# Side-chain replacements in a nanobody designed against a DUF7660 protein

The target was a DUF7660 domain-containing protein from Flavobacterium magnum, and the sequence used may cover only one domain.

Target sequence: MDTRIEATKNIRTRQDFIVFLNELLLEYRANGPEWENNNLENFLSALADCAEGIDGFYANTQPQMNAEEASWKIFADILMSARIYE

Starting nanobody: QVQLQESGGGLVQAGGSLRLSCAASERDLSVVAMGWFRQAPGREREFLAQITRIIGSRYYAESVKDRTTISRDNAKNTVYLEMNNLNADDTGIYFCAALVLGRGPGEQEYKYWGQGTQVTVSS

Structure prediction before any mutation:
């Protein structure tokens, strides 16, 4: 839990998100088989489920976050969670 | 332009530890990760460890992962390498490098390199 919060805490701008996506690509190239959701279908399904549940995640960990207000950080949080969702 | 400066090299006894630092002269917003490499005489440069900038994921070469730690101090713009239980095969020049976004989709490359610091392990 803390590692996911720490991983995205500094994402504010489009440039932050671009670097973040490239870090995810690097992680996938290095350890992709160890992701729970390591193929396109499973990952897309996990993204949808994580997006649906992100309000509960924030209520428990970051109650100041509003899941209805789109931001680069929220999208990054959904992406981080989708790797391991299940 | 990012200039990287390694420090902490020198003579170390076998069984001992090395602790290296890599200070960056400035931030580059295209940097994805910082890495450590080494080059022994007569051998190709070898990847040791990498830490990513935003997420902070750590990756290690299999050959050294059991005795190596990469870490960072973002306030000092500095990355560290610790390696324990050194032996003669660890002798070489240790380089830090910055992995940056490349020109094409998904391309990343180690573009900025330090001058290197010599580590010599005495038997």
């Amino acid at each position: 839990m803390d590692t996911r919060i720490e991983a995205t805490k500094n994402i504010r701008t489009r440039q932050d998100f671009i670097v973040f996506l490239n870090e995810l690509l690097l992680e996938y190239r290095a350890n992709g088989p160890e992701w729970e959701n390591n193929n396109l279908e499973n990952f897309l399904s996990a993204l949808a489920d994580c997006a649906e549940g992100i309000d509960g995640f924030y209520a428990n960990t970051q109650p100041q976050m509003n899941a209805e207000e789109a931001s680069w950080k929220i999208f990054a949080d959904i992406l981080m969670s989708a790797r391991i969702y299940e | 332009q990012v200039q990287l400066q390694e420090s902490g090299g020198g003579l170390v006894q076998a069984g001992g530890s090395l602790r290296l630092s890599c200070a960056a002269s400035e931030r580059d917003l295209s940097v994805v990760a910082m890495g450590w490499f080494r080059q022994a005489p007569g051998r190709e440069r070898e990847f040791l460890a990498q830490i990513t900038r935003i997420i902070g994921s750590r990756y290690y070469a299999e050959s050294v992962k059991d005795r190596t730690t990469i870490s960072r101090d973002n306030a000092k713009n500095t990355v560290y390498l610790e390696m324990n239980n050194l032996n003669a095969d660890d002798t070489g020049i240790y380089f830090c490098a910055a992995l940056v976004l490349g020109r094409g989709p998904g391309e990343q490359e180690y573009k900025y390199w330090g001058q290197g610091t010599q580590v010599t392990v005495s038997s």

The site was largely helical, mixing the target's nonpolar Val19, Phe20, Leu24 and Leu26 with the polar Gln15, Asn22, Glu23 and Arg29. All structures and binding outcomes were computed predictions, with no experiment behind them. Each mutant was made from, and compared with, the template, meaning the best nanobody up to that point.

## CDR2 and its neighbours along the helix

The first mutant was S30N/R53I/I54K. Binder Ser30 had grazed target Gln15, and the backbones of binder Arg53 and Ile54 had hydrogen-bonded to target Glu23. Ile54 had also rested on target Ile11, Val19, Phe20 and Glu23. Predicted affinity improved, and all three replacements were kept. Asn30 formed a hydrogen bond to target Gln15, and both backbone bonds to Glu23 survived. Lys54 retained the packing and added target Asp16, plausibly because its long chain can cover nonpolar surface while carrying a positive charge toward an acid. No single replacement could be credited.

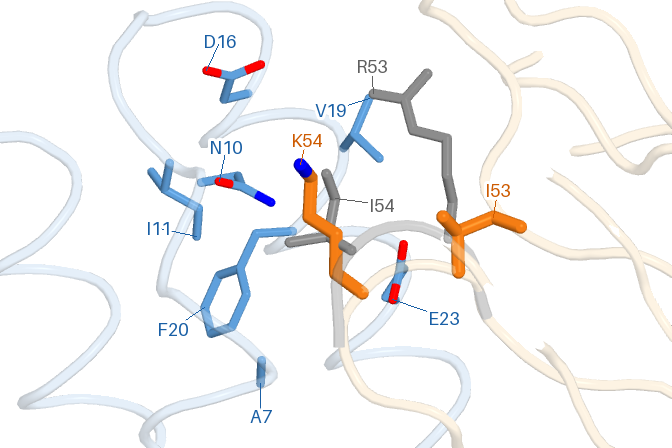
I54K and R53I near target Asp16, Val19 and Glu23, with old side chains gray, new ones orange and target residues blue. Only one of the repeated predictions is pictured each time, with dashes for its possible hydrogen bonds; the discussion ignores those that don't recur across predictions.

K54H/S57K/Q108A replaced that lysine along with binder Ser57 and Gln108, hydrogen-bond partners of target Glu27 and Asn22, respectively. This form was predicted to perform worse than the template. The pose shifted, His54 missed target Phe20, and neither Lys57 nor Ala108 held a steady contact. A new salt bridge from binder Arg27 to target Asp16 apparently did not offset the losses.

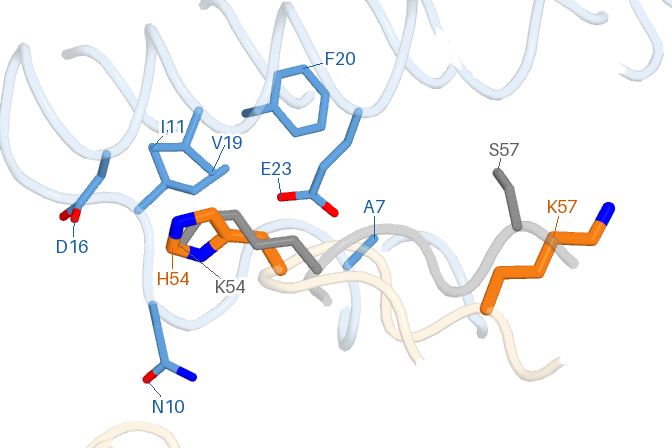
K54H and S57K, shown with target Asp16, Phe20 and Glu23.

## CDR3 around target Asn22

L101I changed only binder Leu101, which had lain against target Asn22. The variant was a better predicted binder and became the template. Ile101 reached target Val19 as well, the backbone of binder Gly106 bonded to target Arg29, and binder Gln108 met target Leu26. Branching nearer the backbone probably fitted this stretch of helix more closely.

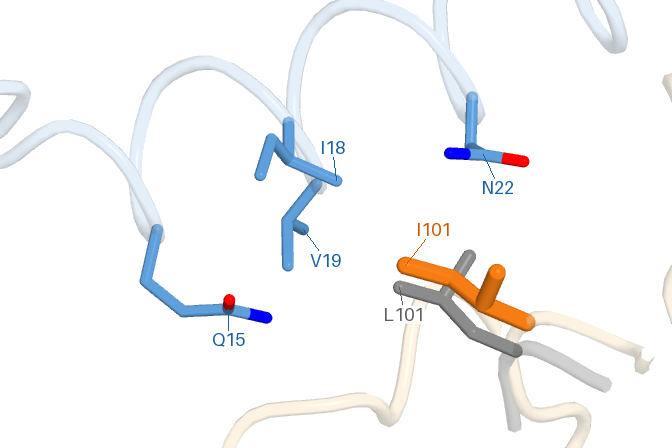
L101I beside target Val19 and Asn22.

I53K/I101L/Q108G reversed that replacement and altered two other binder residues. Ile53 had bonded to target Glu23 through its backbone, while Gln108 had bonded to target Asn22 and Arg29 and touched Leu26. The modelled interface weakened. Lys53 kept the backbone bond, but Leu101 lost target Val19 and Gly108 made no lasting contact, which suggested that the cost lay in CDR3.

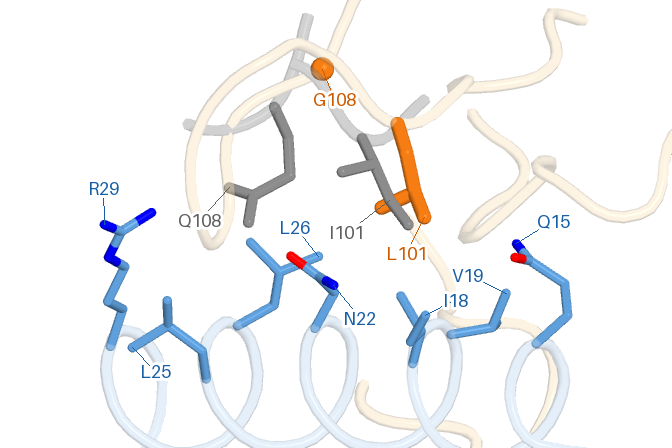
I101L and Q108G near target Val19, Asn22, Leu26 and Arg29.

## The surface around target Glu23, Leu26 and Glu27

T52S removed a methyl group from binder Thr52, which had packed against target Glu23 and Leu26. Computed affinity fell. Ser52 hydrogen-bonded to Glu23 but no longer reached Leu26, so the methyl probably supplied useful nonpolar contact.

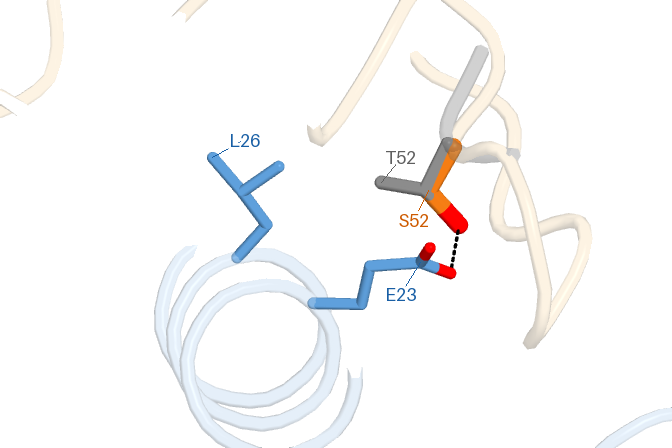
T52S with target Glu23 and Leu26.

Before V32L/I55L/G106T, binder Val32 had touched target Val19, binder Ile55 had sat among target Phe20, Glu23, Leu24 and Met80, and binder Gly106 had bonded to target Arg29. Against the target, this form was predicted to perform far worse than the template. Both leucines widened their contacts, yet Thr106 only brushed Arg29, and binder Ile53 lost its bond to target Glu23. The new shapes may have disturbed the seating of the loops.

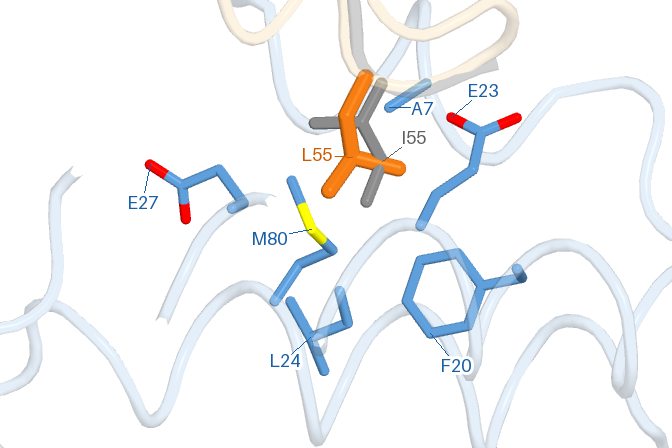
I55L among target Phe20, Glu23, Leu24, Glu27 and Met80.

S57Y/L99Y/I101F introduced aromatic rings at binder Ser57, which had bonded to target Glu27, at Leu99, which had touched target Leu26, and at Ile101, which had spanned target Val19 and Asn22. The variant was a far worse predicted binder. No reliable pose emerged, so crowding by the rings remained a conjecture.

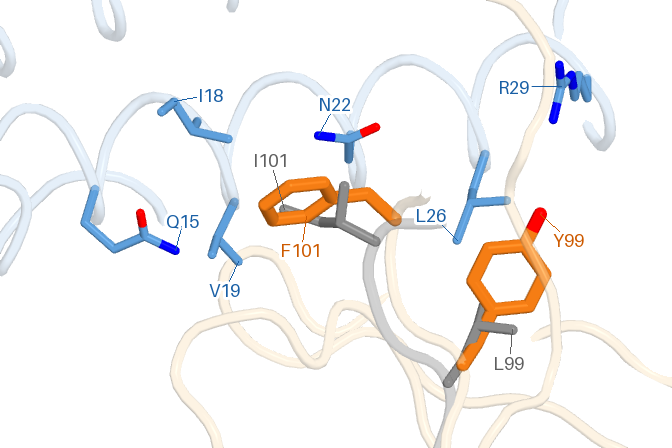
I101F and L99Y, shown with target Val19, Asn22 and Leu26.

T52S/S57L/G106S altered binder residues that had engaged target Glu23 and Leu26 (Thr52), Glu27 (Ser57) and Arg29 (Gly106). Modelling indicated a much weaker interface. The nanobody again could not be placed with confidence, leaving no contacts to explain the result, although T52S had already been unfavorable alone.

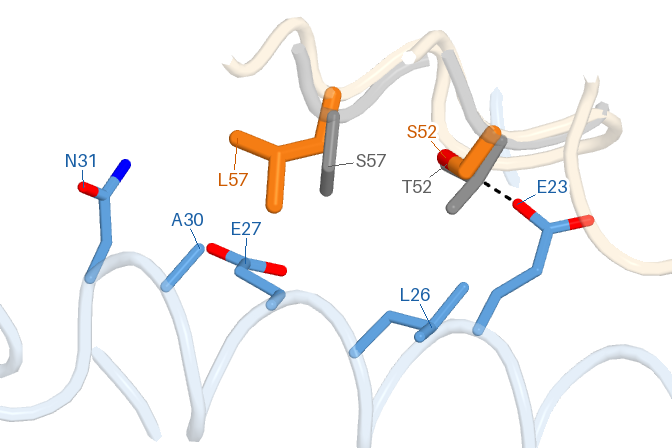
T52S and S57L, shown with target Glu23, Leu26 and Glu27.

V31L/S57T enlarged binder Val31, at the fringe of target Val19, and binder Ser57, the partner of target Glu27. Predicted affinity rose, and the pair was carried forward. Leu31 stayed peripheral, Thr57 kept both the hydrogen bond and the packing, and binder Val32 traded target Val19 for Glu23. Threonine may have steadied the loop while preserving the hydroxyl, but the contacts did not clearly explain the gain.

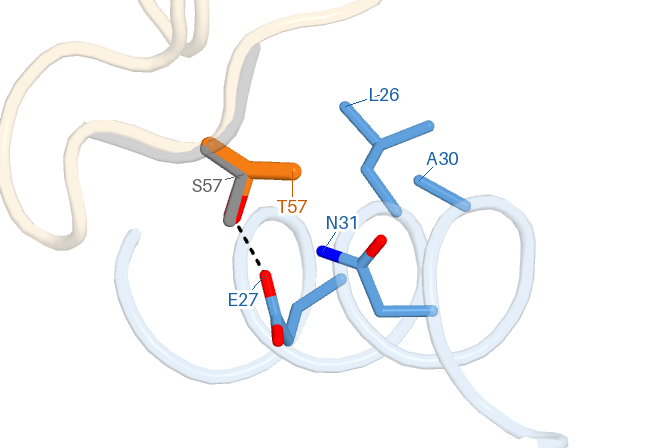
S57T beside target Leu26, Glu27 and Ala30.

I53V/T57R/G106T changed three hydrogen-bonding binder residues, whose partners had been target Glu23, Glu27 and Arg29, respectively. In the prediction, this form fared far worse than the template. Val53 kept its backbone bond, but Arg57 merely skimmed target Asn31, and Thr106 lay against target Leu25 instead. Like lysine earlier, arginine at position 57 failed to pair with target Glu27, perhaps because it was too long.

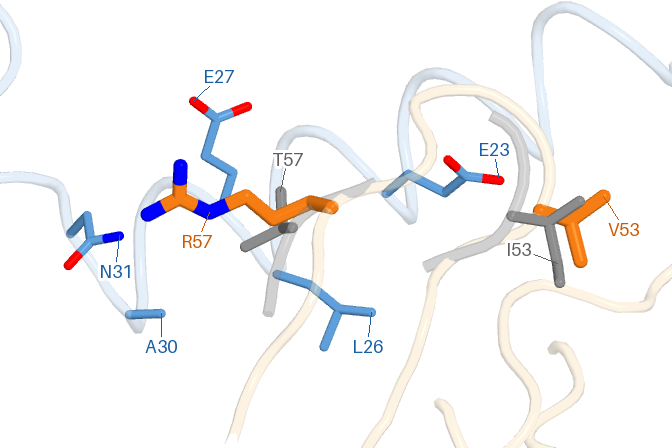
T57R and I53V near target Glu23, Glu27 and Asn31.

## CDR1 and CDR3 between target Gln15 and Asn22

V32L/T57S/I101L replaced binder Val32, by then against target Asn22 and Glu23, binder Thr57, bonded to target Glu27, and binder Ile101, on target Val19 and Asn22. The variant was a worse predicted binder than the template. Ser57 held Glu27 and Leu32 exchanged Glu23 for Val19, which Leu101 gave up. Backbone bonds to target Gln15 and Arg29 also disappeared, a possible source of the decline.

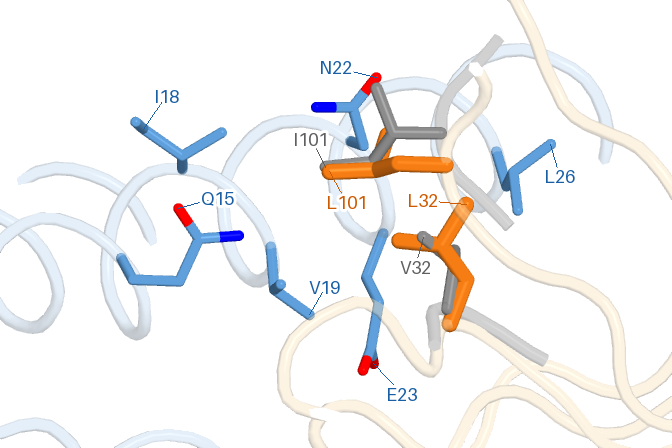
V32L and I101L near target Val19, Asn22 and Glu23.

L29F/V32I/T52H enlarged three binder residues. Leu29 had made a backbone bond to target Gln15, Val32 had touched target Asn22 and Glu23, and Thr52 had engaged target Glu23 and Leu26. The computed interface weakened sharply. Each new residue added contacts, including a hydrogen bond from His52 to target Glu27. However, binder Lys54 lost target Ile11 and Phe20, and binder Ile101 lost target Val19, suggesting that the extra bulk displaced more valuable packing.

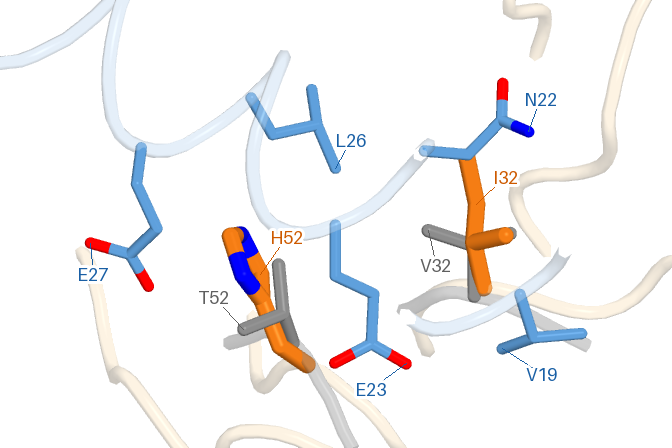
V32I and T52H with target Val19, Glu23, Leu26 and Glu27.

I101L/E107T changed binder Ile101, on target Val19 and Asn22, and binder Glu107, which had scarcely reached Asn22. Predicted affinity was essentially unaltered, and the template was retained. Thr107 stayed marginal, while Leu101 this time covered target Ile18, Val19 and Asn22, possibly balancing the loss of backbone bonds to target Gln15 and Arg29. Isoleucine's advantage thus seemed to depend on context.

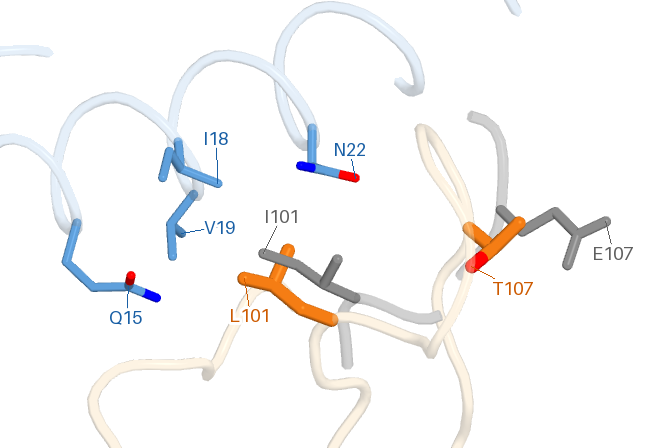
I101L and E107T beside target Ile18, Val19 and Asn22.

L29Q/A33G/R58T involved binder Leu29, with its backbone bond to target Gln15, and binder Ala33 and Arg58, which had lacked persistent target contacts. This form was predicted to outperform the template and replaced it. Gln29 kept the bond and also packed against Gln15, while Gly33 and Thr58 remained unengaged. Glutamine may suit this polar edge, but Phe29 had made the same contacts in a much poorer mutant, so they did not settle the cause.

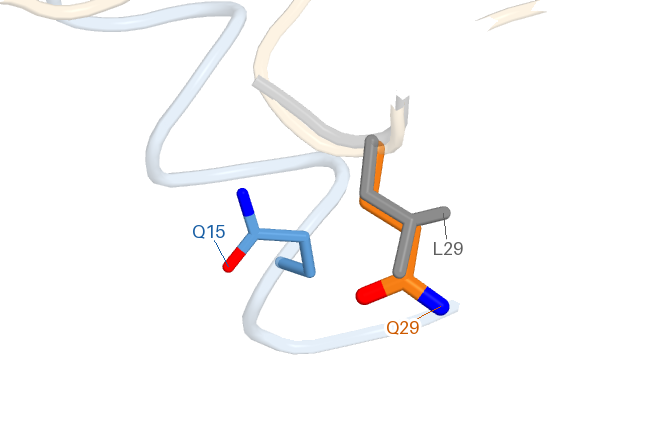
L29Q next to target Gln15.

## CDR3 and CDR2 toward target Arg29 and Ala30

I101F/G106D replaced binder Ile101, against target Val19 and Asn22, and binder Gly106, backbone-bonded to target Arg29. The variant was expected to bind far worse than the template. Phe101 touched target Ile18 instead, Asp106 found no stable partner despite a charge opposite to Arg29, and binder Gln108 lost target Asn22 and Leu26. CDR3 had probably rearranged around the larger side chains.

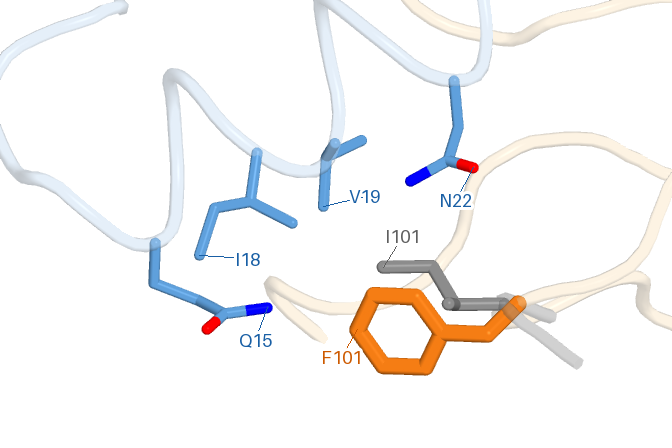
I101F near target Ile18, Val19 and Asn22.

T52N/G56Y/Y59F lay wholly in CDR2. Binder Thr52 had engaged target Glu23 and Leu26, Gly56 had grazed Glu23, and Tyr59 had no regular contact in this template. The model indicated a greatly weakened interface. Asn52 kept the packing and bonded to the backbone of Glu23, Tyr56 just reached target Thr3, and Phe59 met target Leu26 and Ala30. Binder Thr57 lost its bond to target Glu27, perhaps because replacing the adjacent glycine strained the loop.

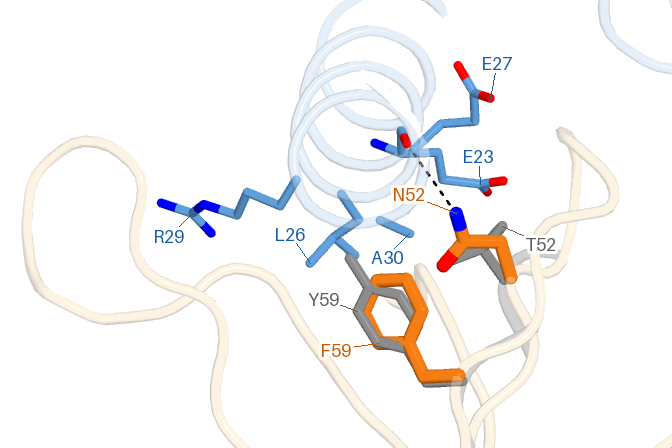
T52N and Y59F with target Glu23, Leu26 and Ala30.

## The interface as a whole

The best design carried L29Q/S30N/V31L/A33G/R53I/I54K/S57T/R58T/L101I. It had a confidently modelled interface and was predicted to bind far better than the starting nanobody.

Final sequence: QVQLQESGGGLVQAGGSLRLSCAASERDQNLVGMGWFRQAPGREREFLAQITIKIGTTYYAESVKDRTTISRDNAKNTVYLEMNNLNADDTGIYFCAALVIGRGPGEQEYKYWGQGTQVTVSS

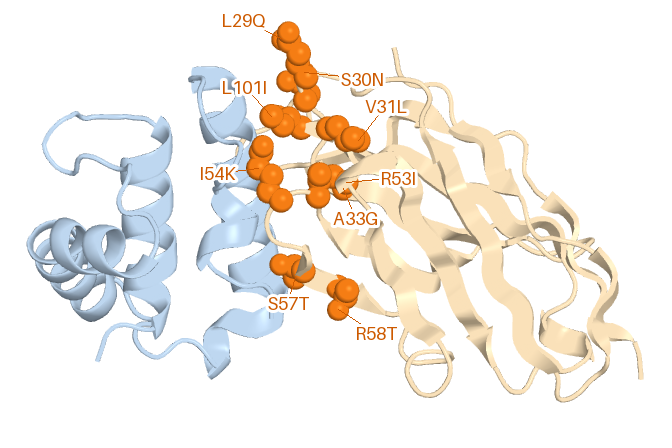
The final complex, with the target pale blue, the binder pale orange and side chains that differ from the start as orange spheres.

The predictions favored a binder whose CDR2 backbone at positions 53 to 55 hydrogen-bonded to target Glu23, with binder Lys54 reaching from target Ile11 and Phe20 to Asp16 and binder Ile55 covering target Phe20, Leu24 and Met80. Small hydroxyl-bearing side chains suited the flanks, with Thr52 against target Leu26 and Thr57 bonded to target Glu27. CDR1 did best with amides at positions 29 and 30 facing target Gln15, and a compact Val32. In CDR3, the favored set was an aliphatic residue at 101, preferably isoleucine, over target Val19 and Asn22, glycine at 106 beside target Arg29, and Gln108 bonding to target Asn22 and Arg29.

The predictions disfavored replacing binder Thr52, Gly106 or Gln108, enlarging positions 32 or 57, and placing an aromatic ring at 101, although of these only T52S was tried alone. Extra contacts generally did not pay when they displaced existing hydrogen bonds or packing.